The surface this antibody Fv covers on the bacterial UPF0235 protein NIDE3568 is built from two helices, a short piece of strand, and neighboring loops including the C-terminal tail. It is rich in arginine and glutamate, with a few hydrophobic side chains among them.

Target sequence: MREPQATEREQAVRATSEGVTISVHVQPKASRSECAGLHGHAVKIRIAAPPADGAANAELCRFLARCCEVPLSAVHILSGAGSRQKRVLVKGRTAEQVRAQLHLE

Starting Fv: VH: QVQLQESGPGLVKPSQTLSLTCSFSGFSLPIKRLGFGWIRQPSGKGLEWLAHIRFSGFKSYNPSLKSRLTISKDTSKNQVSLKITSVTAADTAVYFCAHIYHYEWYFDYWGQGTLVTVSS VL: DIQMTQSTSSLSASVGDRVTITCRASQSINGEVNWYQQKPGKAVKLLIYYNSKLYSGVPSRFSGSGSGTDYTLTISSLQQEDFATYFCQQPYYPSLTFGQGTKLEIK

The predicted pose of the binder on its target:
């Protein structure tokens, strides 16, 4: 039993005044896009796209929009566009909803 | 092995509430990973998505029909249910239950559908 | 809501033909189209997702393509079992919508 898991969930997915921010660790070149759970204070997400030319970023935003049940226009990469470590904003959901839809409970 | 089976009343009178149940089995994933939707098809017409529910707790409704729809789940019975209030002849259709894939908005397993006729 | 339009309601073809079924979105949907097959008395089947990805167990004669607002489903060599009604569906916005269907009939 890991008590830090609850704290890690709350640090990885945070409510803000503009929506919910998600700290993401991206693994590109996967066979399919999927959430692989928490890794430290970030959500590990495998992405079915190459890392080049913004393809991984576009797929990440599409994948999170599907998971969170929001339009693609509600998902924005706030920081780390050129890095595997990213912060992503999702509008129109609560942090609890996002954690549930990513299966971080 | 995946099975989805719709159950409905067959005939409903105008102004009444239509109740549908979908029983499912044969999925290899935990129930919290599952989601199910209702899609209907009037005779000779296309498909219309009504609602879906995920066992994680999330619900989504067709906005044009939202005020008349209630979707619910029963984890212990492996069932999903839909209610449509104040039915009219326009609600006459075949009603399908379908699994909505966990990370996506596509329906990969469908039941065979159940016909509901709204008639006096 | 995004409207999905299949302008052809019925299409006649023979076994062995190459068949193309079209679908138009009322706005750009960035390649987000799914395709389904419906036969009377049978469960609906998913064929294609994300524009061009073949769903598991679907024969390779089915393919999808398109961009922007215009999308197609192609059957490269029509088989007897392919006579059915085909629907496109957009998963781009949460209000999921289907095309009206295209019935593929024996010529």
């Amino acid at each position: 039993m890991r008590e830090p898991q609850a704290t890690e969930r709350e640090q990885a997915v945070r409510a803000t005044s503009e929506g919910v921010t998600i700290s993401v660790h991206v693994q590109p070149k996967a066979s399919r896009s999927e959430c692989a759970g928490l890794h430290g204070h970030a959500v590990k997400i495998r992405i079915a796209a190459p890392p080049a030319d913004g393809a991984a970023n576009a797929e990440l935003c599409r994948f999170l929009a599907r998971c969170c049940e929001v339009p693609l226009s509600a998902v924005h990469i706030l920081s780390g566009a050129g890095s595997r470590q990213k912060r992503v904003l999702v509008k129109g959901r609560t942090a609890e909803q996002v954690r549930a839809q990513l299966h971080l409970e | 092995q995946v099975q989805l089976q719709e159950s409905g009343p067959g005939l409903v009178k105008p102004s009444q509430t239509l109740s549908l149940t979908c029983s499912f089995s044969g999925f290899s994933l935990p129930i919290k990973r599952l989601g199910f939707g209702w899609i209907r098809q009037p005779s000779g017409k296309g498909l219309e998505w009504l609602a879906h529910i995920r066992f994680s707790g999330f619900k989504s409704y067709n906005p044009s029909l939202k005020s008349r729809l209630t979707i619910s789940k029963d984890t212990s019975k492996n069932q999903v249910s839909l209610k449509i209030t104040s039915v009219t002849a326009a609600d006459t259709a075949v009603y399908f239950c379908a699994h909505i894939y966990h990370y996506e908005w596509y329906f990969d397993y469908w039941g065979q559908g159940t016909l509901v006729t709204v008639s006096s | 809501d995004i409207q999905m339009t299949q302008s052809t309601s019925s299409l006649s073809a023979s076994v062995g033909d190459r068949v193309t079924i079209t679908c138009r979105a009322s706005q750009s949907i960035n390649g987000e189209v799914n395709w389904y097959q419906q036969k009377p008395g049978k469960a609906v089947k998913l064929l294609i997702y994300y524009n061009s990805k073949l769903y598991s167990g679907v024969p390779s004669r089915f393919s999808g393509s398109g961009s922007g607002t215009d999308y197609t489903l192609t059957i490269s060599s029509l088989q007897q079992e392919d006579f059915a009604t085909y629907f496109c569906q957009q998963p781009y916005y949460p209000s999921l919508t289907f095309g009206q269907g295209t019935k593929l009939e024996i010529k």

All structures and binding effects here are computed, not measured. Binder residues carry a VH or VL label and are numbered sequentially along each chain. Each design is made from the best one so far, which I call the baseline.

Design 1 puts glycine in place of VL Tyr93, and the prediction flags a possible affinity loss. In the baseline, this CDR-L3 tyrosine rests against target Pro71. The variant cannot be placed on the target with confidence, so the reason is an inference: glycine removes a ring that suits proline's nonpolar face, and it may also loosen the loop.

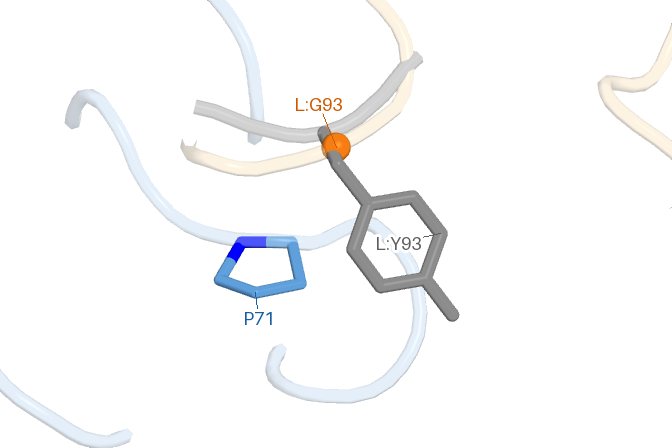
Glycine in place of VL Tyr93, overlaid on the baseline pose near target Pro71, with the old side chain gray, the new residue orange and the target blue. The close-ups each come from a single predicted structure, whose polar contacts are dashed; the text counts only contacts that most of the models share.

Design 2, with isoleucine in place of VH His52, is modelled as a far weaker binder. This CDR-H2 histidine only grazes target Glu69, and the variant has no reliable pose, so the contacts hardly explain so large a drop. A branched hydrocarbon may simply be a poor neighbor for a carboxylate.

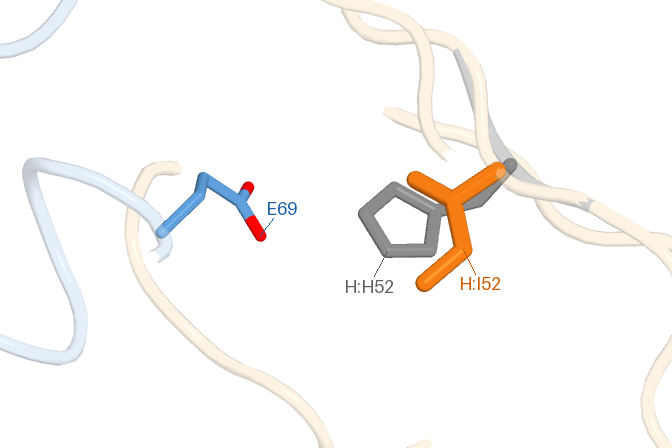
Isoleucine in place of VH His52, overlaid on the baseline pose beside target Glu69.

Design 3 has tyrosine in place of VH Phe58, which according to the prediction makes the binder far worse at holding the target. The CDR-H2 phenylalanine lies against target Glu69, Arg93 and Gln101. Tyrosine adds only a hydroxyl, yet the binding mode becomes uncertain. Perhaps that group lacks room, or sheds water without finding a partner.

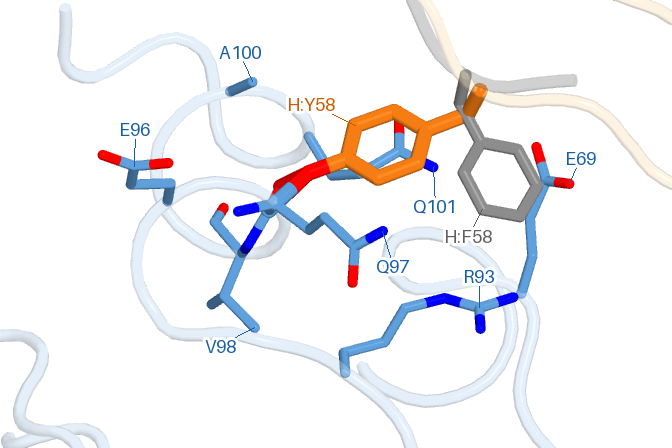
Tyrosine in place of VH Phe58, among target residues including Glu69, Arg93, Gln97 and Gln101.

Design 4 tries valine in place of VL Asn30, and the computed verdict is strongly detrimental. The asparagine, in CDR-L1, just brushes target Leu72, and no convincing complex emerges with valine. That slight contact does not account for the result; asparagine may matter more for the shape of its own loop.

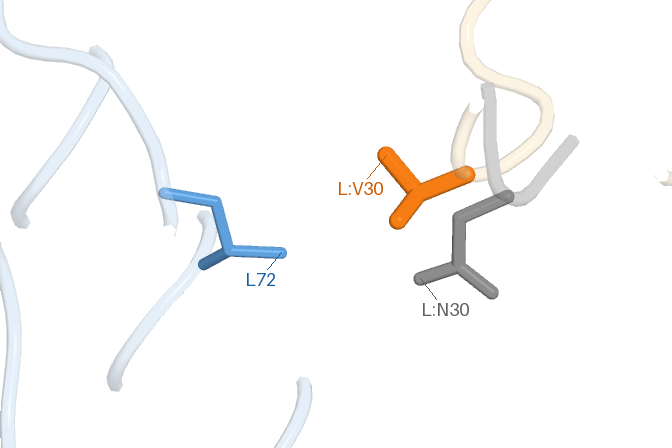
Valine in place of VL Asn30, overlaid on the baseline pose near target Leu72.

Design 5 puts arginine in place of VH Trp105, and the prediction flags a possible affinity gain. The CDR-H3 tryptophan lies against target Arg66 and Glu69 and hydrogen-bonds to the Arg66 backbone. Arginine instead forms a salt bridge with Glu69, suggesting that a complementary charge is worth more here than a large ring.

Elsewhere, VL Asn30 comes to rest on target Arg62 as VL Glu32 stops packing there. VH Glu104 loses its salt bridge to that arginine, and VH His102 its hydrogen bond to target His103. This design becomes the baseline.

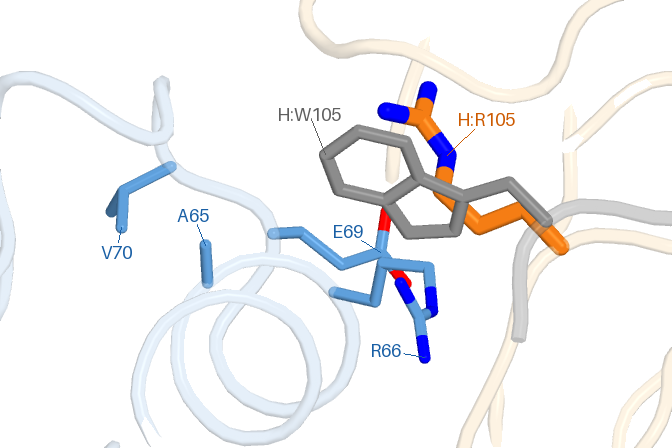
Arginine in place of VH Trp105, with target Ala65, Arg66, Glu69 and Val70.

Design 6 combines arginine in place of VH Tyr103 with aspartate in place of VL Tyr50, and in the model it seems a far weaker binder. The CDR-H3 tyrosine covers target Glu34, Cys35, Phe63 and Cys67 and hydrogen-bonds to the Cys35 backbone, while the CDR-L2 tyrosine only skims target Arg66. I suspect the charge introduced at a largely nonpolar patch, but with two changes and no dependable pose, that remains a guess.

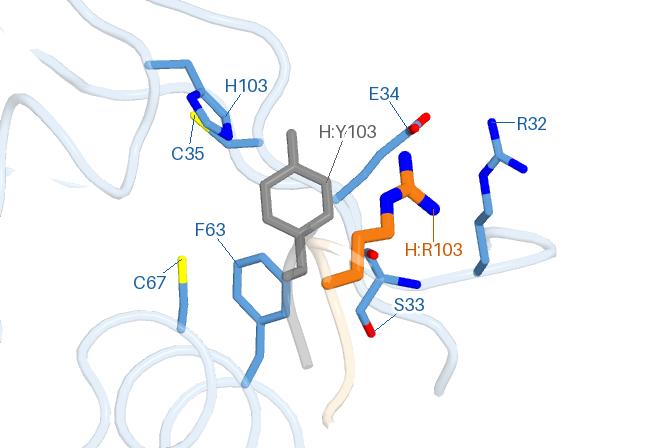
Arginine in place of VH Tyr103, overlaid on the baseline pose near target Glu34, Cys35, Phe63 and Cys67.

Design 7 has leucine in place of VH Phe58 and arginine in place of VL Tyr93, leaving the binder, by prediction, no better or worse at holding the target. Leucine keeps the packing against target Glu69 and Arg93 and adds Gln101, so a ring may be unnecessary there. The new arginine finds no lasting partner, but VL Pro94 takes over the tyrosine's contacts with target Glu69, Val70 and Pro71. VH Arg105 loses its salt bridge. Gains and losses plausibly cancel, and neither change is kept.

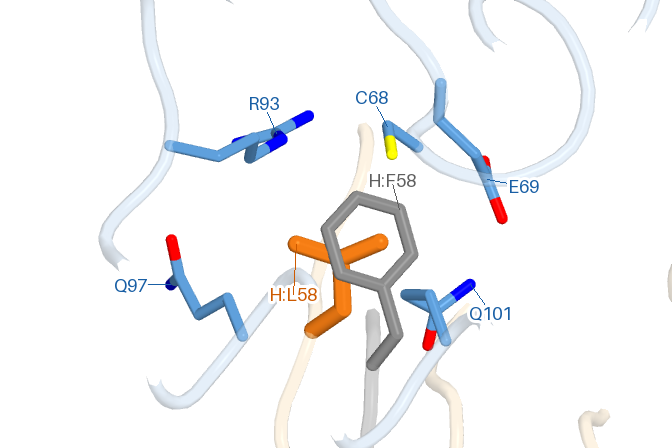
Leucine in place of VH Phe58, near target Glu69, Arg93 and Gln101.

Design 8 tries valine in place of VH Tyr103 and glutamate in place of VL Tyr50; the computed verdict is strongly detrimental. The variant has no trustworthy pose. Valine is hydrophobic but probably too short to cover target Phe63 and Cys67 as tyrosine does. However, this design and design 6 both put an acid at VL position 50, which could also be responsible.

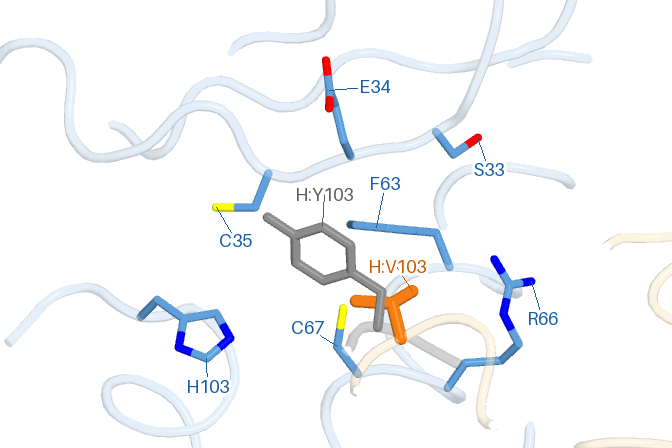
Valine in place of VH Tyr103, near target Glu34, Cys35, Phe63 and Cys67.

Design 9 puts histidine in place of VH Ser56, and the prediction suggests little effect on affinity. The CDR-H2 serine hydrogen-bonds to target Gln101. Histidine keeps that bond and adds packing against target Ala100 and Gln101. Either polar side chain seems to serve, and extra contact need not bring extra benefit. Serine stays.

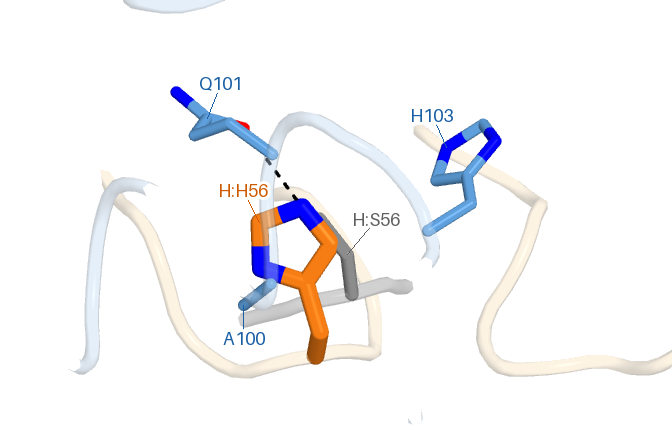
Histidine in place of VH Ser56, with target Ala100, Gln101 and His103.

Design 10, with asparagine in place of VH Arg105 and arginine in place of VL Tyr93, is modelled as a far weaker binder. The changes remove both a salt bridge to target Glu69 and a ring lying across Glu69, Val70 and Pro71, and no clear binding mode remains. The same VL change is tolerated in design 7, which points toward the asparagine, although the accompanying leucine there clouds the comparison.

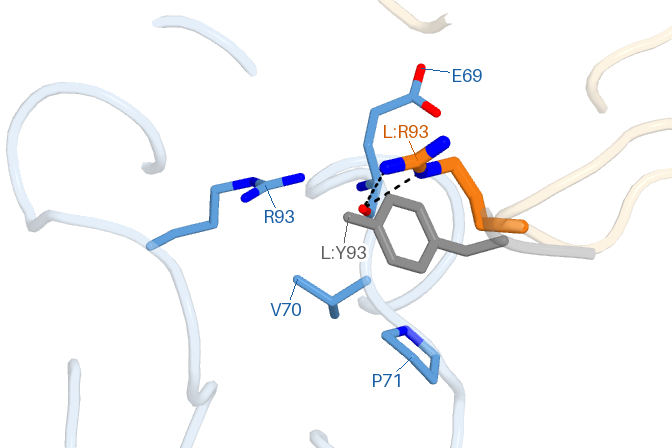
Arginine in place of VL Tyr93, with target Glu69, Val70, Pro71 and Arg93.

Design 11 has arginine in place of VH Phe58 and threonine in place of VH Tyr101, predicted to make the binder far worse at holding the target. The phenylalanine leans on target Glu69 and Arg93, whereas the CDR-H3 tyrosine scarcely reaches target Arg32. The new arginine might be repelled by Arg93, or threonine might unsettle CDR-H3. The pose is too uncertain to tell.

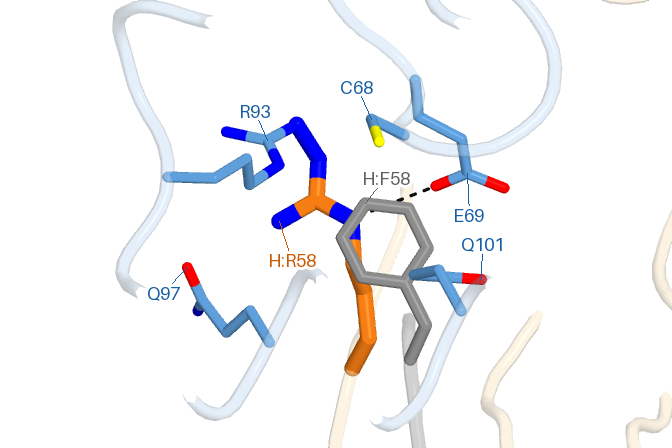
Arginine in place of VH Phe58, near target Glu69, Arg93 and Gln101.

Design 12 tries glutamate in place of VH His102 and tyrosine in place of VL Glu32, and the computed verdict is detrimental. In CDR-H3, glutamate turns a glancing contact with target His103 into packing and a hydrogen bond. In CDR-L1, tyrosine hydrogen-bonds to target Glu59 and Arg66 and rests on the latter, but the salt bridges to target Arg62 and Arg66 are gone. VH Tyr103 also loses its bond to the target Cys35 backbone. Giving up an acid beside two arginines may cost more than the new bonds repay.

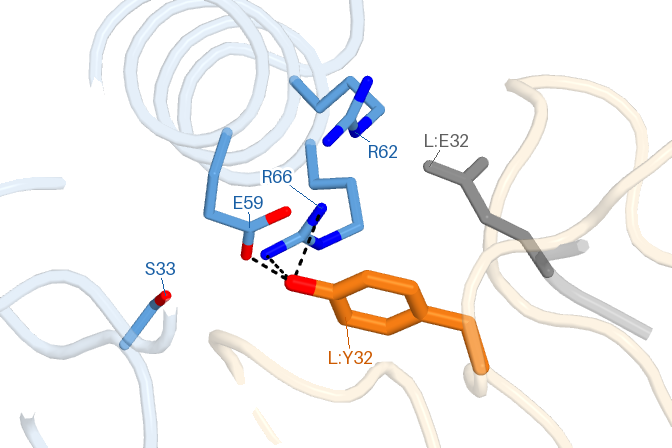
Tyrosine in place of VL Glu32, with target Ser33, Glu59, Arg62 and Arg66.

Design 13 puts threonine in place of VH Lys32 and histidine in place of VL Tyr49, and the prediction flags a possible large affinity gain. Neither old residue, in CDR-H1 and the VL framework respectively, holds a steady target contact in the baseline. Threonine makes none either, and histidine merely grazes target Arg32, so direct contacts do not explain the gain.

The interface does shift: VH His102 gains a hydrogen bond to the target Cys67 backbone and VH Tyr103 one to target His103. Meanwhile VH Arg54 loses its salt bridge to target Glu69, and VH Ser56 its bond to target Gln101. CDR-H3 may be seating better. Both changes enter the baseline.

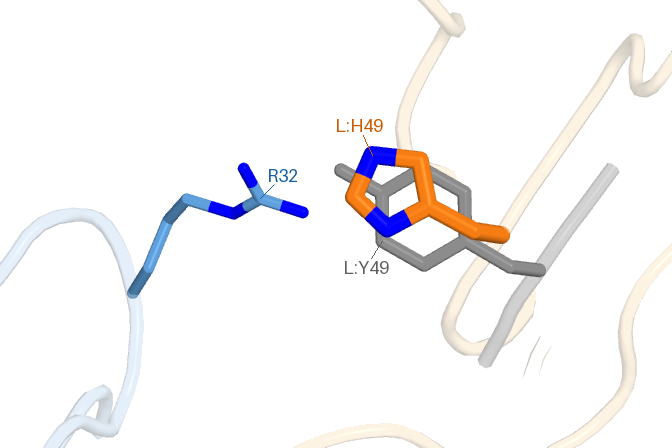
Histidine in place of VL Tyr49, beside target Arg32.

Design 14 combines tyrosine in place of VH Arg33 with phenylalanine in place of VH Tyr103, and in the model it seems a far weaker binder. The new CDR-H1 tyrosine rests on target His103 just as arginine does. Phenylalanine preserves the old ring's packing but cannot make its hydrogen bond to that histidine, which now bonds to VH Arg54. VH Glu104 also loses a salt bridge to target Arg32. The missing hydroxyl is a plausible cause, though it is not tested alone.

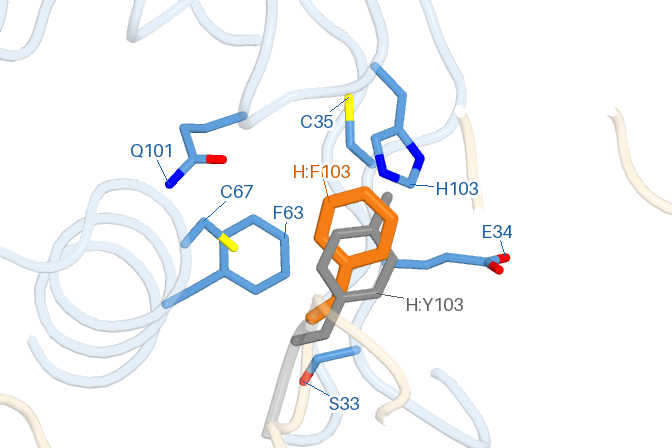
Phenylalanine in place of VH Tyr103, near target Cys35, Phe63, Cys67 and His103.

Design 15 has tyrosine in place of both VH Arg33 and VH Arg105, which according to the prediction makes the binder far worse at holding the target. In the baseline, the first arginine contacts target His103, and the second lies along target Arg66 and pairs with Glu69. The variant yields no reliable complex. As in design 10, losing the positive charge near Glu69 is a reasonable suspect.

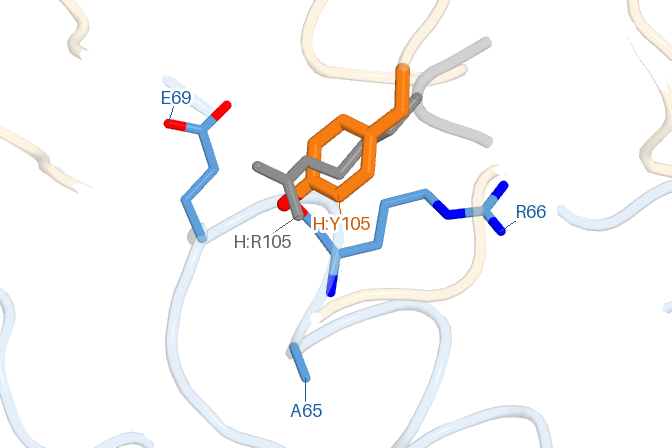
Tyrosine in place of VH Arg105, with target Ala65, Arg66 and Glu69.

Design 16 tries glutamine in place of VH His102 and restores tyrosine in place of VL His49; the computed verdict is strongly detrimental. VH His102 hydrogen-bonds to the backbones of target Cys67 and Gln101, whereas glutamine only brushes target His103. The restored tyrosine has no stable contact. VH Tyr103 loses its bonds to target Arg66 and His103, while the CDR-H2 bonds lost in design 13 return. That earlier shift seems partly undone, and either change could be the cause.

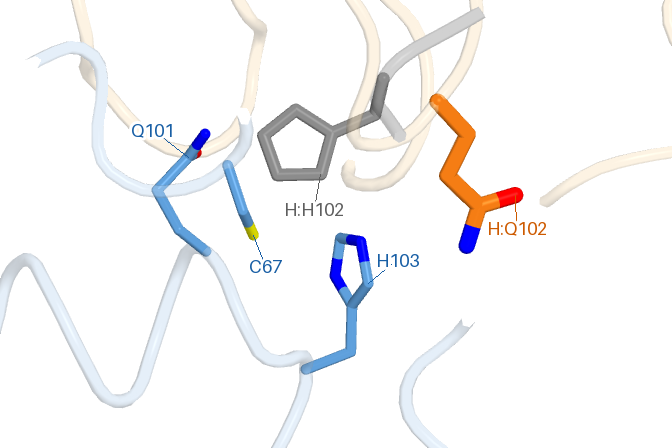
Glutamine in place of VH His102, with target Cys67, Gln101 and His103.

Design 17 puts tyrosine in place of VH Arg33 and asparagine in place of VH His102, and the prediction flags a possible affinity gain. Where arginine packs only against target His103, tyrosine now spans Ala100, His103 and Glu105, hydrogen-bonding to the backbone of the last two. Asparagine lets go of target Cys67, keeps the Gln101 backbone bond and adds a bond to His103.

Nearby, VH Thr32 bonds to target Glu105 and VH Arg54 regains target Glu69, though VH Tyr103 releases target His103. The same CDR-H1 tyrosine appears in designs 14 and 15, so its value probably depends on its neighbors. Both changes are kept.

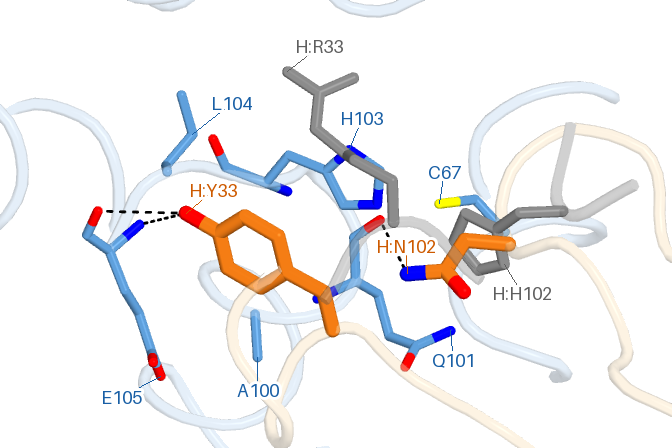
Asparagine in place of VH His102 and tyrosine in place of VH Arg33, near target Ala100, Gln101, His103 and Glu105.

Design 17 is the best overall, with a confidently modelled interface and far better predicted binding than the start. It carries VH Thr32, Tyr33, Asn102 and Arg105, plus VL His49.

Final Fv: VH: QVQLQESGPGLVKPSQTLSLTCSFSGFSLPITYLGFGWIRQPSGKGLEWLAHIRFSGFKSYNPSLKSRLTISKDTSKNQVSLKITSVTAADTAVYFCAHIYNYERYFDYWGQGTLVTVSS VL: DIQMTQSTSSLSASVGDRVTITCRASQSINGEVNWYQQKPGKAVKLLIHYNSKLYSGVPSRFSGSGSGTDYTLTISSLQQEDFATYFCQQPYYPSLTFGQGTKLEIK

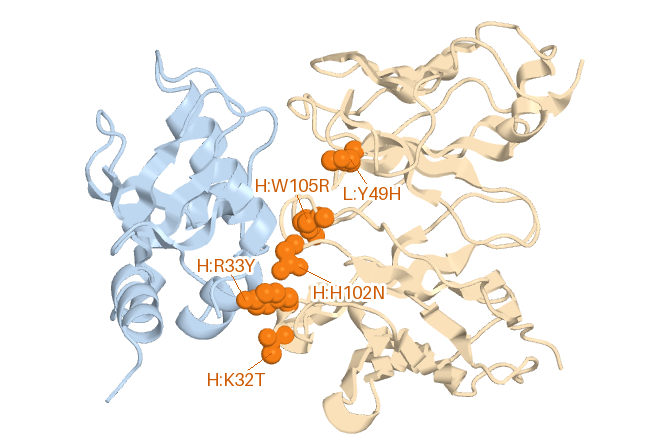
The whole final complex, with the target pale blue, the binder pale orange and the side chains that differ from the start as orange spheres.

For this target, the predictions favor tyrosine at VH 103, covering the patch around target Cys35, Phe63 and Cys67. Around it they favor complementary charges: arginines at VH 54 and 105 for target Glu69, which also bonds to VH His52, and glutamate at VL 32 for target Arg66. VH 58 suits a nonpolar side chain, phenylalanine or possibly leucine, and VH 56 a hydrogen-bonding partner for target Gln101. VL Tyr93 covers target Pro71. The target's C-terminal stretch is best served by VH Tyr33 and Asn102 together, both reaching its backbone. VH Thr32 and VL His49 are likewise supported only as a pair.

The predictions argue against tyrosine at VH 58, glycine at VL 93, and branched hydrophobic residues at VH 52 or VL 30, however lightly those last two positions first appear to touch the target. With less certainty, since the evidence comes from paired changes, they also disfavor replacing VH Tyr103, putting an acid at VL 50, or removing the charge of VH Arg105 or VL Glu32.